# Reading a minibinder's interface with a bacterial thioesterase-like protein

The starting design is a 93-residue minibinder, modelled with one of its strands running alongside a strand of its target, a bacterial thioesterase-like protein.

Target sequence: MTLPETHLTVKSEWIDHNGHMNVAFYVLAFDQATDQVYETWGLGLDYPDREQHSIFTIGMNVDYLSEAFQGDPLRVETQLIDMDHKRIHYLHSMYHATGNQLLARNECLCMNIDLATRRSASFPASVIALLNPVMTEHRQLAPPANVGRLLEIRKDSAAVK

Starting binder: MPRRRLRGLELSLRVRVNRRGEVEILDARSNRPIRPEDYEVRVIYSQIFEFRGFRFRNSLIQIRFPETGDALLFRFSSLDDDFEVQINVRRVF

Predicted complex (target, then binder):
Amino acid sequence: MTLPETHLTVKSEWIDHNGHMNVAFYVLAFDQATDQVYETWGLGLDYPDREQHSIFTIGMNVDYLSEAFQGDPLRVETQLIDMDHKRIHYLHSMYHATGNQLLARNECLCMNIDLATRRSASFPASVIALLNPVMTEHRQLAPPANVGRLLEIRKDSAAVK
Amino acid sequence: MPRRRLRGLELSLRVRVNRRGEVEILDARSNRPIRPEDYEVRVIYSQIFEFRGFRFRNSLIQIRFPETGDALLFRFSSLDDDFEVQINVRRVF
Repeated sequence: MTLPETHLTVKSEWIDHNGHMNVAFYVLAFDQATDQVYETWGLGLDYPDREQHSIFTIGMNVDYLSEAFQGDPLRVETQLIDMDHKRIHYLHSMYHATGNQLLARNECLCMNIDLATRRSASFPASVIALLNPVMTEHRQLAPPANVGRLLEIRKDSAAVK
Repeated sequence: MPRRRLRGLELSLRVRVNRRGEVEILDARSNRPIRPEDYEVRVIYSQIFEFRGFRFRNSLIQIRFPETGDALLFRFSSLDDDFEVQINVRRVF
């Protein structure tokens, strides 16, 4: 199986004075990957109107590991790391598309919010129906290294060996 | 003696939006506010919708720290002043 992918090219407006992709725009690329997977997970732009819920980012790690240059082809892969009834934890990994060099990572922890109550709430059944197969499939992959720094879904520390 | 070749940069921030729609940033370790003059905020785009008289906003926000030259972009969702994002950054280069 393959992880969801987002492909993009480093734009000229993303370049700093040294000809390198400004680190702030690494996250713009990650945001595009987020939009793409959210559409398939039932968490896209219509989610508030459809379910009166929204998905809020409550934590984010960004690791900038190597430089990128104007015109570089980028591939962002997304892995759903963990979920429960109201939270998702996922990782975007950005690679240079021709050499597979890892350039950056963006790890996100998000919480489902009921807009009527303005509090966290369980995902609607329609969203769970979309997320559960993704979690089952992605759980089969090797765990990514160095994730969960201050962002993991806490279940019970006694369950960690 | 080399001045700076390559070093890790780590930032840990709590970012929130107050009732006036203003971005506030705290150092997550000390939980102290970062002075507003020490950062610049730019909204790259926003999606705004209303539900039951409340305004919800999903935004891509740029935060820049002129003194250090650091810049961050992140997705931020706001619903009054009760929501915040923990952001941790590590830069090798």

Binder residues 86 to 92 make backbone hydrogen bonds along the target stretch from I58 to Y64. Binder phenylalanines gather around target L115, while binder R75 forms salt bridges with D31 and D35 on a target helix.

All structures and outcomes here come from computer prediction, not laboratory measurement. Every mutation is in the binder, and each design is compared with the baseline, the best design so far.

## The paired strand and the helix face

What happens to binding with L72M and R91E? Binder L72 only grazes target Y64, while R91 packs against it. Predicted binding drops sharply. M72 now rests on Y64, but E91 has no stable contact, the binder shifts, and its Y45 loses a hydrogen bond to target D31. Glutamate may cover the ring less well than arginine, though either mutation could be responsible.

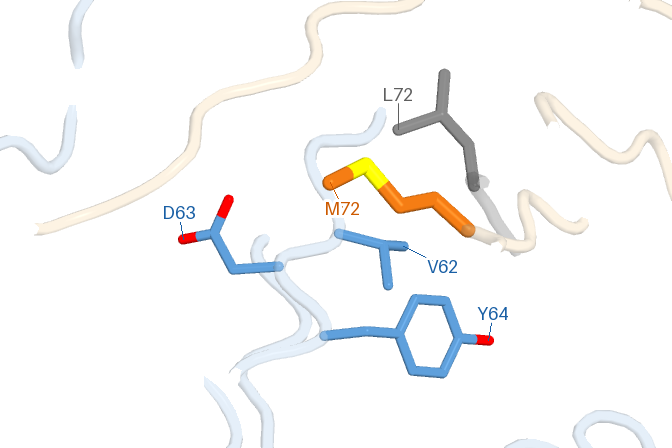
L72M near target V62, D63 and Y64, with the old binder laid onto the new pose, the old side chain gray, the new one orange and target residues blue. These views use one predicted model apiece and draw its polar contacts as dashes; the description keeps to bonds found in a majority of the models.

Do F51Y and L60D compromise binding? Binder F51 touches target Q52, L115 and A116, and L60 lies on target L28 and D31. No, the prediction matches the baseline. Y51 sits against target D49 and Q52, D60 loses its hold, and binder Y45 gives up its bond to D31. New contacts, from binder F54 to target L115 and binder D81 to target R118, may compensate.

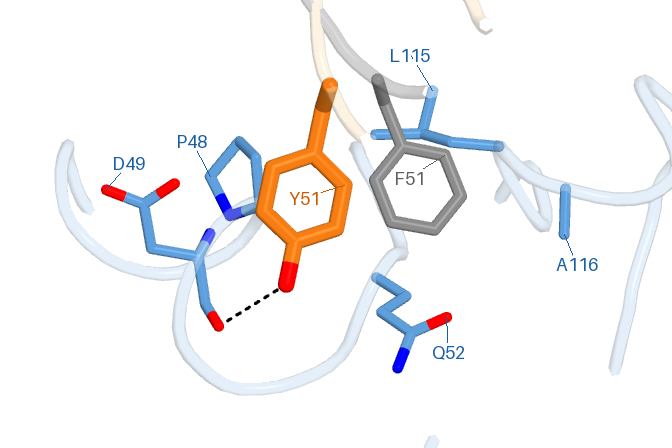
F51Y beside target P48, D49, Q52, L115 and A116.

Are L60M and L73M predicted to strengthen or weaken binding? The leucines cover the target helix, L60 at L28 and D31, and L73 at A24 and V27. Neither; predicted binding stays about level. M60 keeps D31, and M73 spans A24, V27 and L28. Flexible, nonpolar methionines probably just share out the same surface differently.

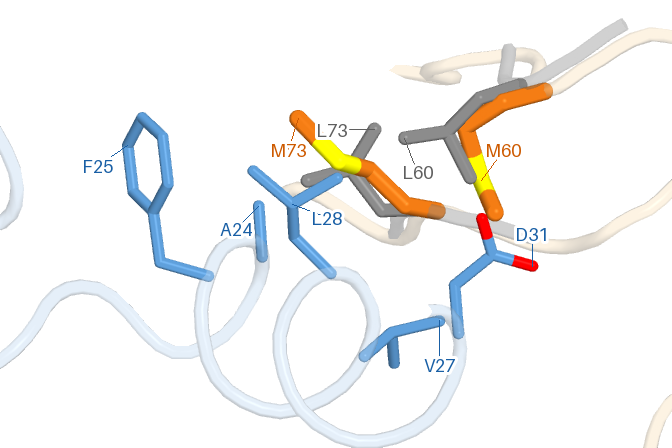
L73M and L60M against target A24, F25, V27, L28 and D31.

## Around target L115 and the neighboring strand

True or false: the F49I design binds less tightly than the baseline. Binder F49 packs against target P48 and L115. False; predicted binding is roughly equal. I49 keeps only P48, perhaps at little cost because other binder rings also cover L115.

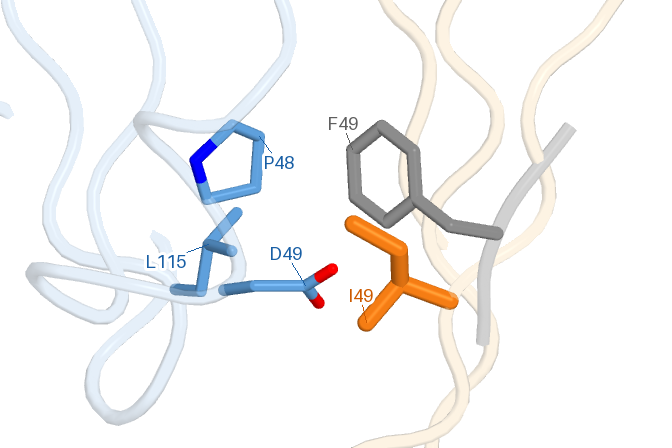
F49I near target P48, D49 and L115.

What does E84S do to binding? Binder E84, on the pairing strand, just brushes target T57 and I58. Binding likely stays put. S84 skims I58 alone, suggesting that the glutamate contributes little.

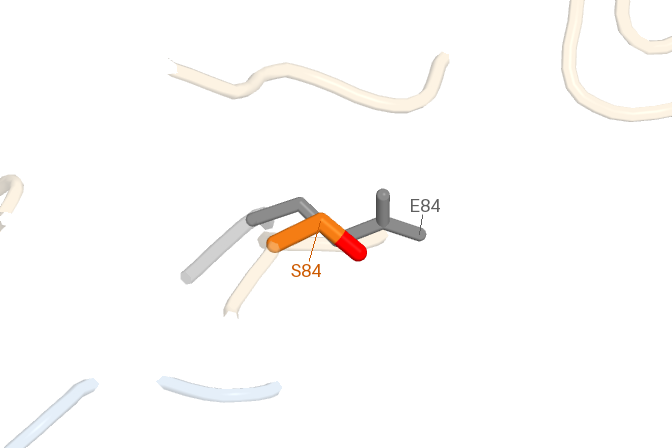
E84S, with no target residue close enough to be drawn.

Does R52P compromise binding? Binder R52 sits in a loop and makes only glancing contact with target A116. No, it is a predicted improvement, and R52P joins the baseline. P52 has no lasting target contact, but binder F54 gains L115 and A116 and binder F49 gains D49, while F51 lets go of A116. Proline restricts the backbone, so it may set the loop in a shape that presents these rings better.

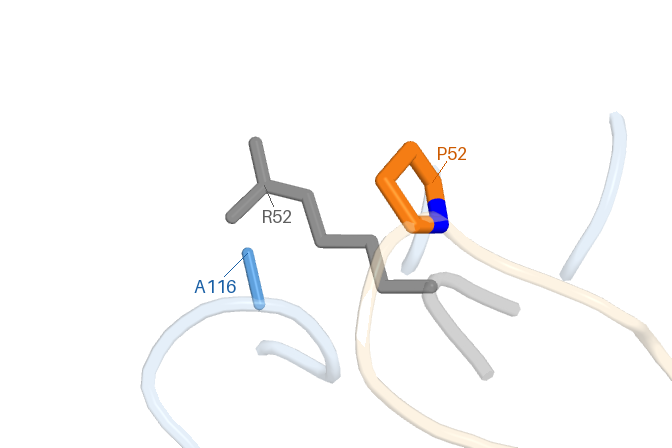
R52P near target A116.

## The helix face and the binder's tail

Is L73Y expected to strengthen or weaken binding? In the current baseline, binder L73 rests on target V27. It is predicted to weaken it. Y73 touches both A24 and V27, so lost contact is not the explanation. A rigid ring may fit poorly where flexible methionine is tolerated.

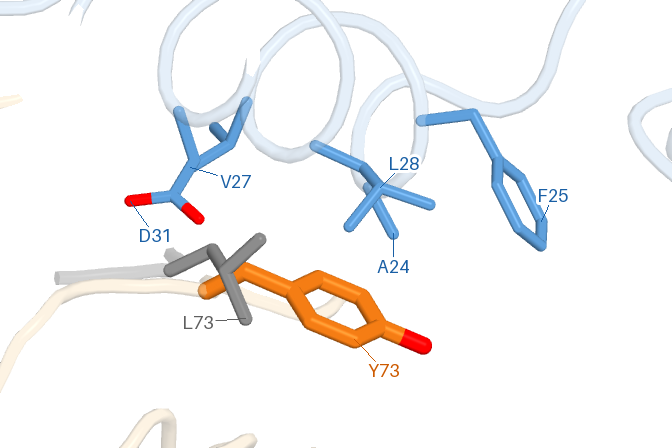
L73Y against target A24, F25, V27, L28 and D31.

True or false: F93H loosens binding. F93, at the binder's tip, lies across target Y64, L65, S66 and E67. True, according to the prediction. H93 finds no stable contact, and binder R75 slips off target T34. The smaller, more polar ring probably has less to gain from settling on this patch.

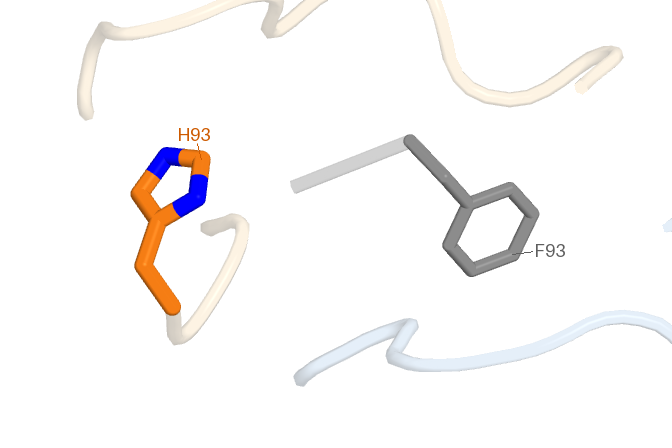
F93H, with the old binder laid onto the new pose and no target residue close enough to be drawn.

What happens to binding with L73A, which trims the binder leucine lying on target V27? It likely goes up, and L73A is carried forward. A73 still reaches V27, binder I44 now packs on target L28, and binder Q62 hydrogen-bonds to the backbone of target A24. A small side chain may let its neighbors settle against the helix, which would also fit the tyrosine result.

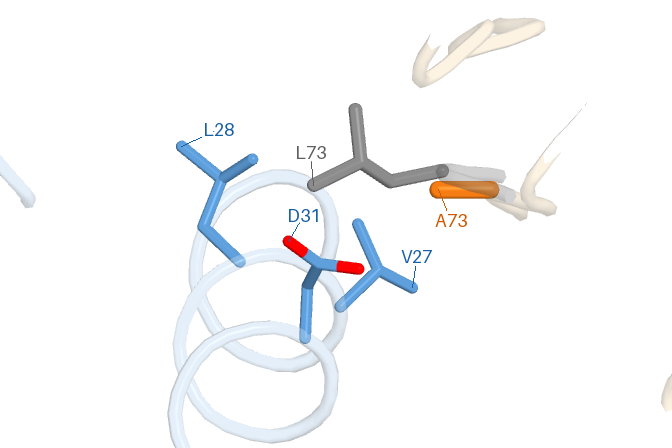
L73A against target V27, L28 and D31.

Do Q62F and D82N compromise binding? Binder Q62 makes that new bond to target A24, while D82 has no consistent partner. No, predicted binding holds. F62 packs on target A24 and V27, and N82 stays unengaged. Nonpolar packing may make up for the lost hydrogen bond.

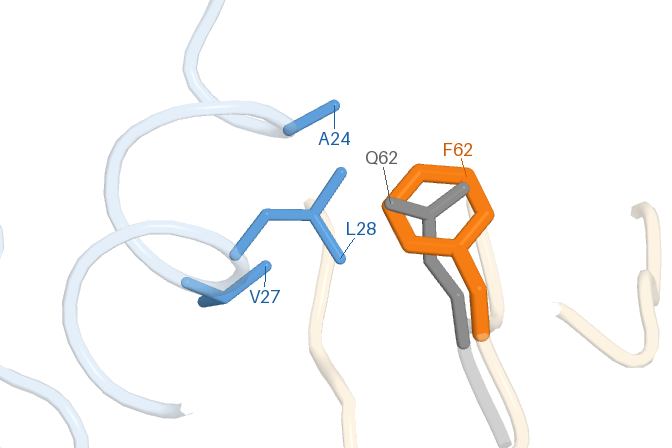
Q62F beside target A24, V27 and L28.

## From target R118 across to the helix

Is D81Q predicted to strengthen or weaken binding? Binder D81 is a loop residue with no firm target contact. Neither; the prediction is about the same. The longer, neutral Q81 packs against target R118, but that touch alone seems to add little.

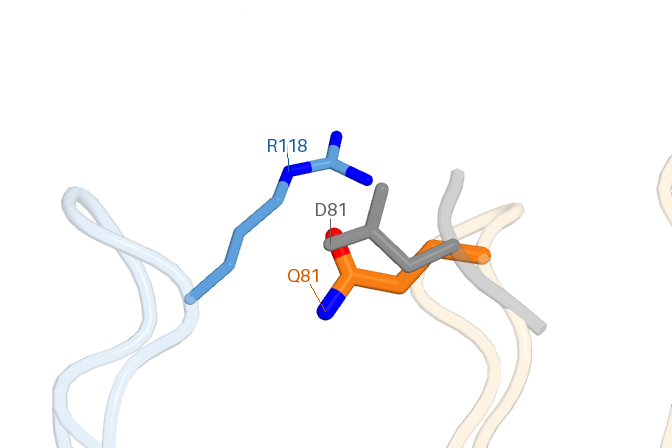
D81Q next to target R118.

True or false: F51I with L60V binds less tightly than the baseline. Binder F51 now covers target P48, Q52 and L115, and L60 meets target D31. True, and the predicted loss is large. I51 retains only L115, V60 moves to V27, and binder Q62 loses its bond to target A24. Both replacements branch close to the backbone and may lack the needed reach, though their effects cannot be separated.

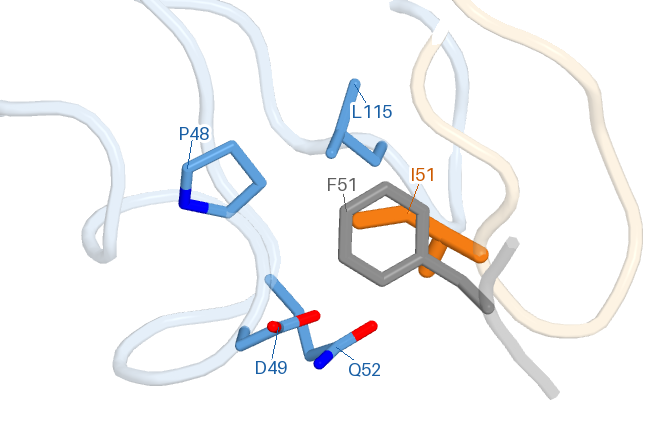
F51I near target P48, D49, Q52 and L115, with the old binder laid onto the new pose.

How does binding respond to Y45F and R91K? Binder Y45 packs on and hydrogen-bonds to target D31, while R91 lies on target Y64. It likely goes down. F45, lacking the hydroxyl, hardly reaches D31, whereas K91 keeps Y64 and adds V23. The missing bond is a plausible cause, but the F51Y and L60D design loses it without a net penalty, and lysine may share the blame.

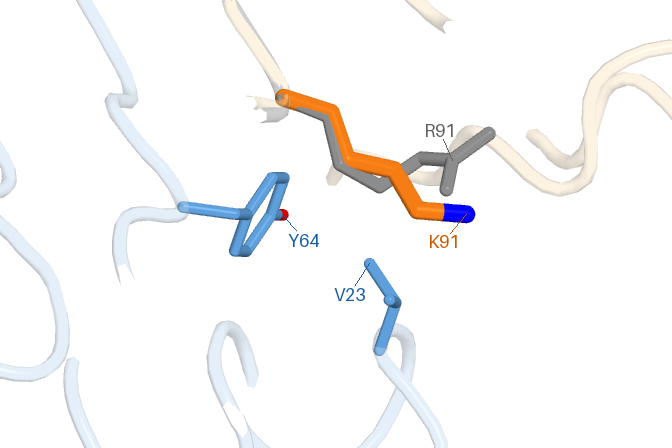
R91K beside target V23 and Y64.

## The patch at target F56

Do D81I and F83Y compromise binding? Binder D81 has no steady partner, and F83 packs on target F56. No, predicted binding improves, and both enter the baseline. I81 lies against target R118, Y83 keeps F56, and binder L72 gains target M60. Isoleucine may suit the nonpolar stem of the arginine, but glutamine also reaches R118 without a gain, and neither mutation can be credited alone.

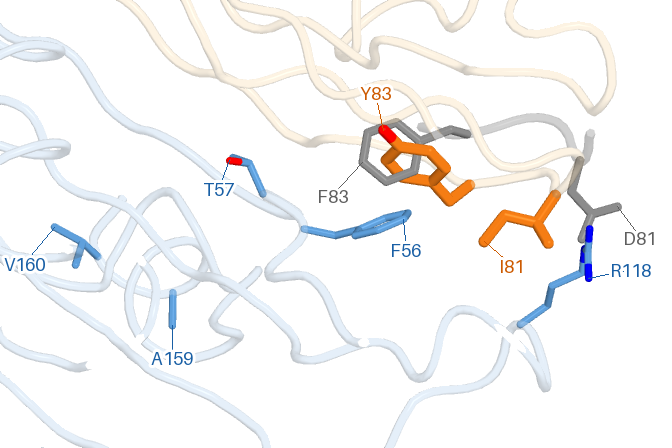
F83Y and D81I near target F56, T57, R118, A159 and V160.

Is L79E expected to strengthen or weaken binding? Binder L79 nestles among target F56, L115 and R118, and its backbone hydrogen-bonds to R118. It is predicted to weaken it. E79 holds none of these contacts. Despite the nearby positive charge, this spot appears to favor a nonpolar side chain.

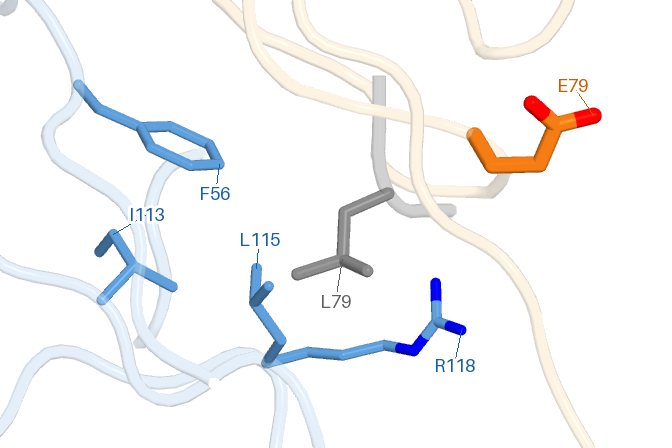
L79E near target F56, I113, L115 and R118.

True or false: L79I, at that same leucine among target F56, L115 and R118, loosens binding. True, and by a wide predicted margin. I79 keeps all of leucine's partners, so local contacts do not explain it. Farther away, binder Y45 leaves target D31 and binder F49 leaves target P48. Branching next to the backbone may alter how the binder sits, suggesting that shape matters here as well as greasiness.

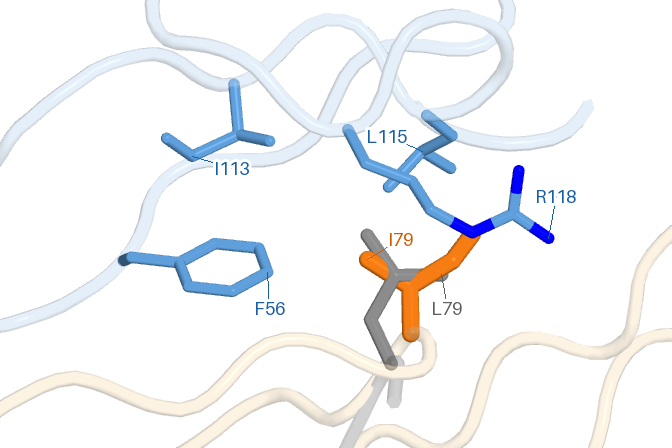
L79I near target F56, I113, L115 and R118.

## What this target wants

The best design carries R52P, L73A, D81I and F83Y. It is predicted to bind far better than the start, with a confidently modelled interface.

Final binder: MPRRRLRGLELSLRVRVNRRGEVEILDARSNRPIRPEDYEVRVIYSQIFEFPGFRFRNSLIQIRFPETGDALAFRFSSLDIDYEVQINVRRVF

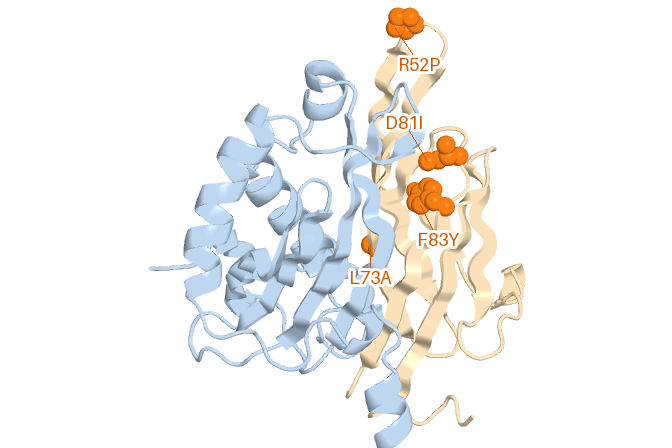
The final complex, with the target pale blue, the binder pale orange and side chains that differ from the start as orange spheres.

The predictions favor a binder that pairs with the target strand from I58 to Y64 and anchors both ends. That means phenylalanine rather than histidine at binder 93, by target Y64, and leucine rather than glutamate or isoleucine at binder 79, by target F56, L115 and R118. Around L115, they favor aromatic side chains supported by a loop proline at binder 52. Binder I81 and Y83 help as a pair.

Against the target helix, the predictions favor a small residue at binder 73 and disfavor tyrosine there. The best design also keeps binder Y45 on target D31 and binder R75 on D31 and D35. Binder positions 49 and 84 tolerate the substitutions tried. The pairs to avoid are L72M with R91E, F51I with L60V, and Y45F with R91K, though the blame within each remains unresolved.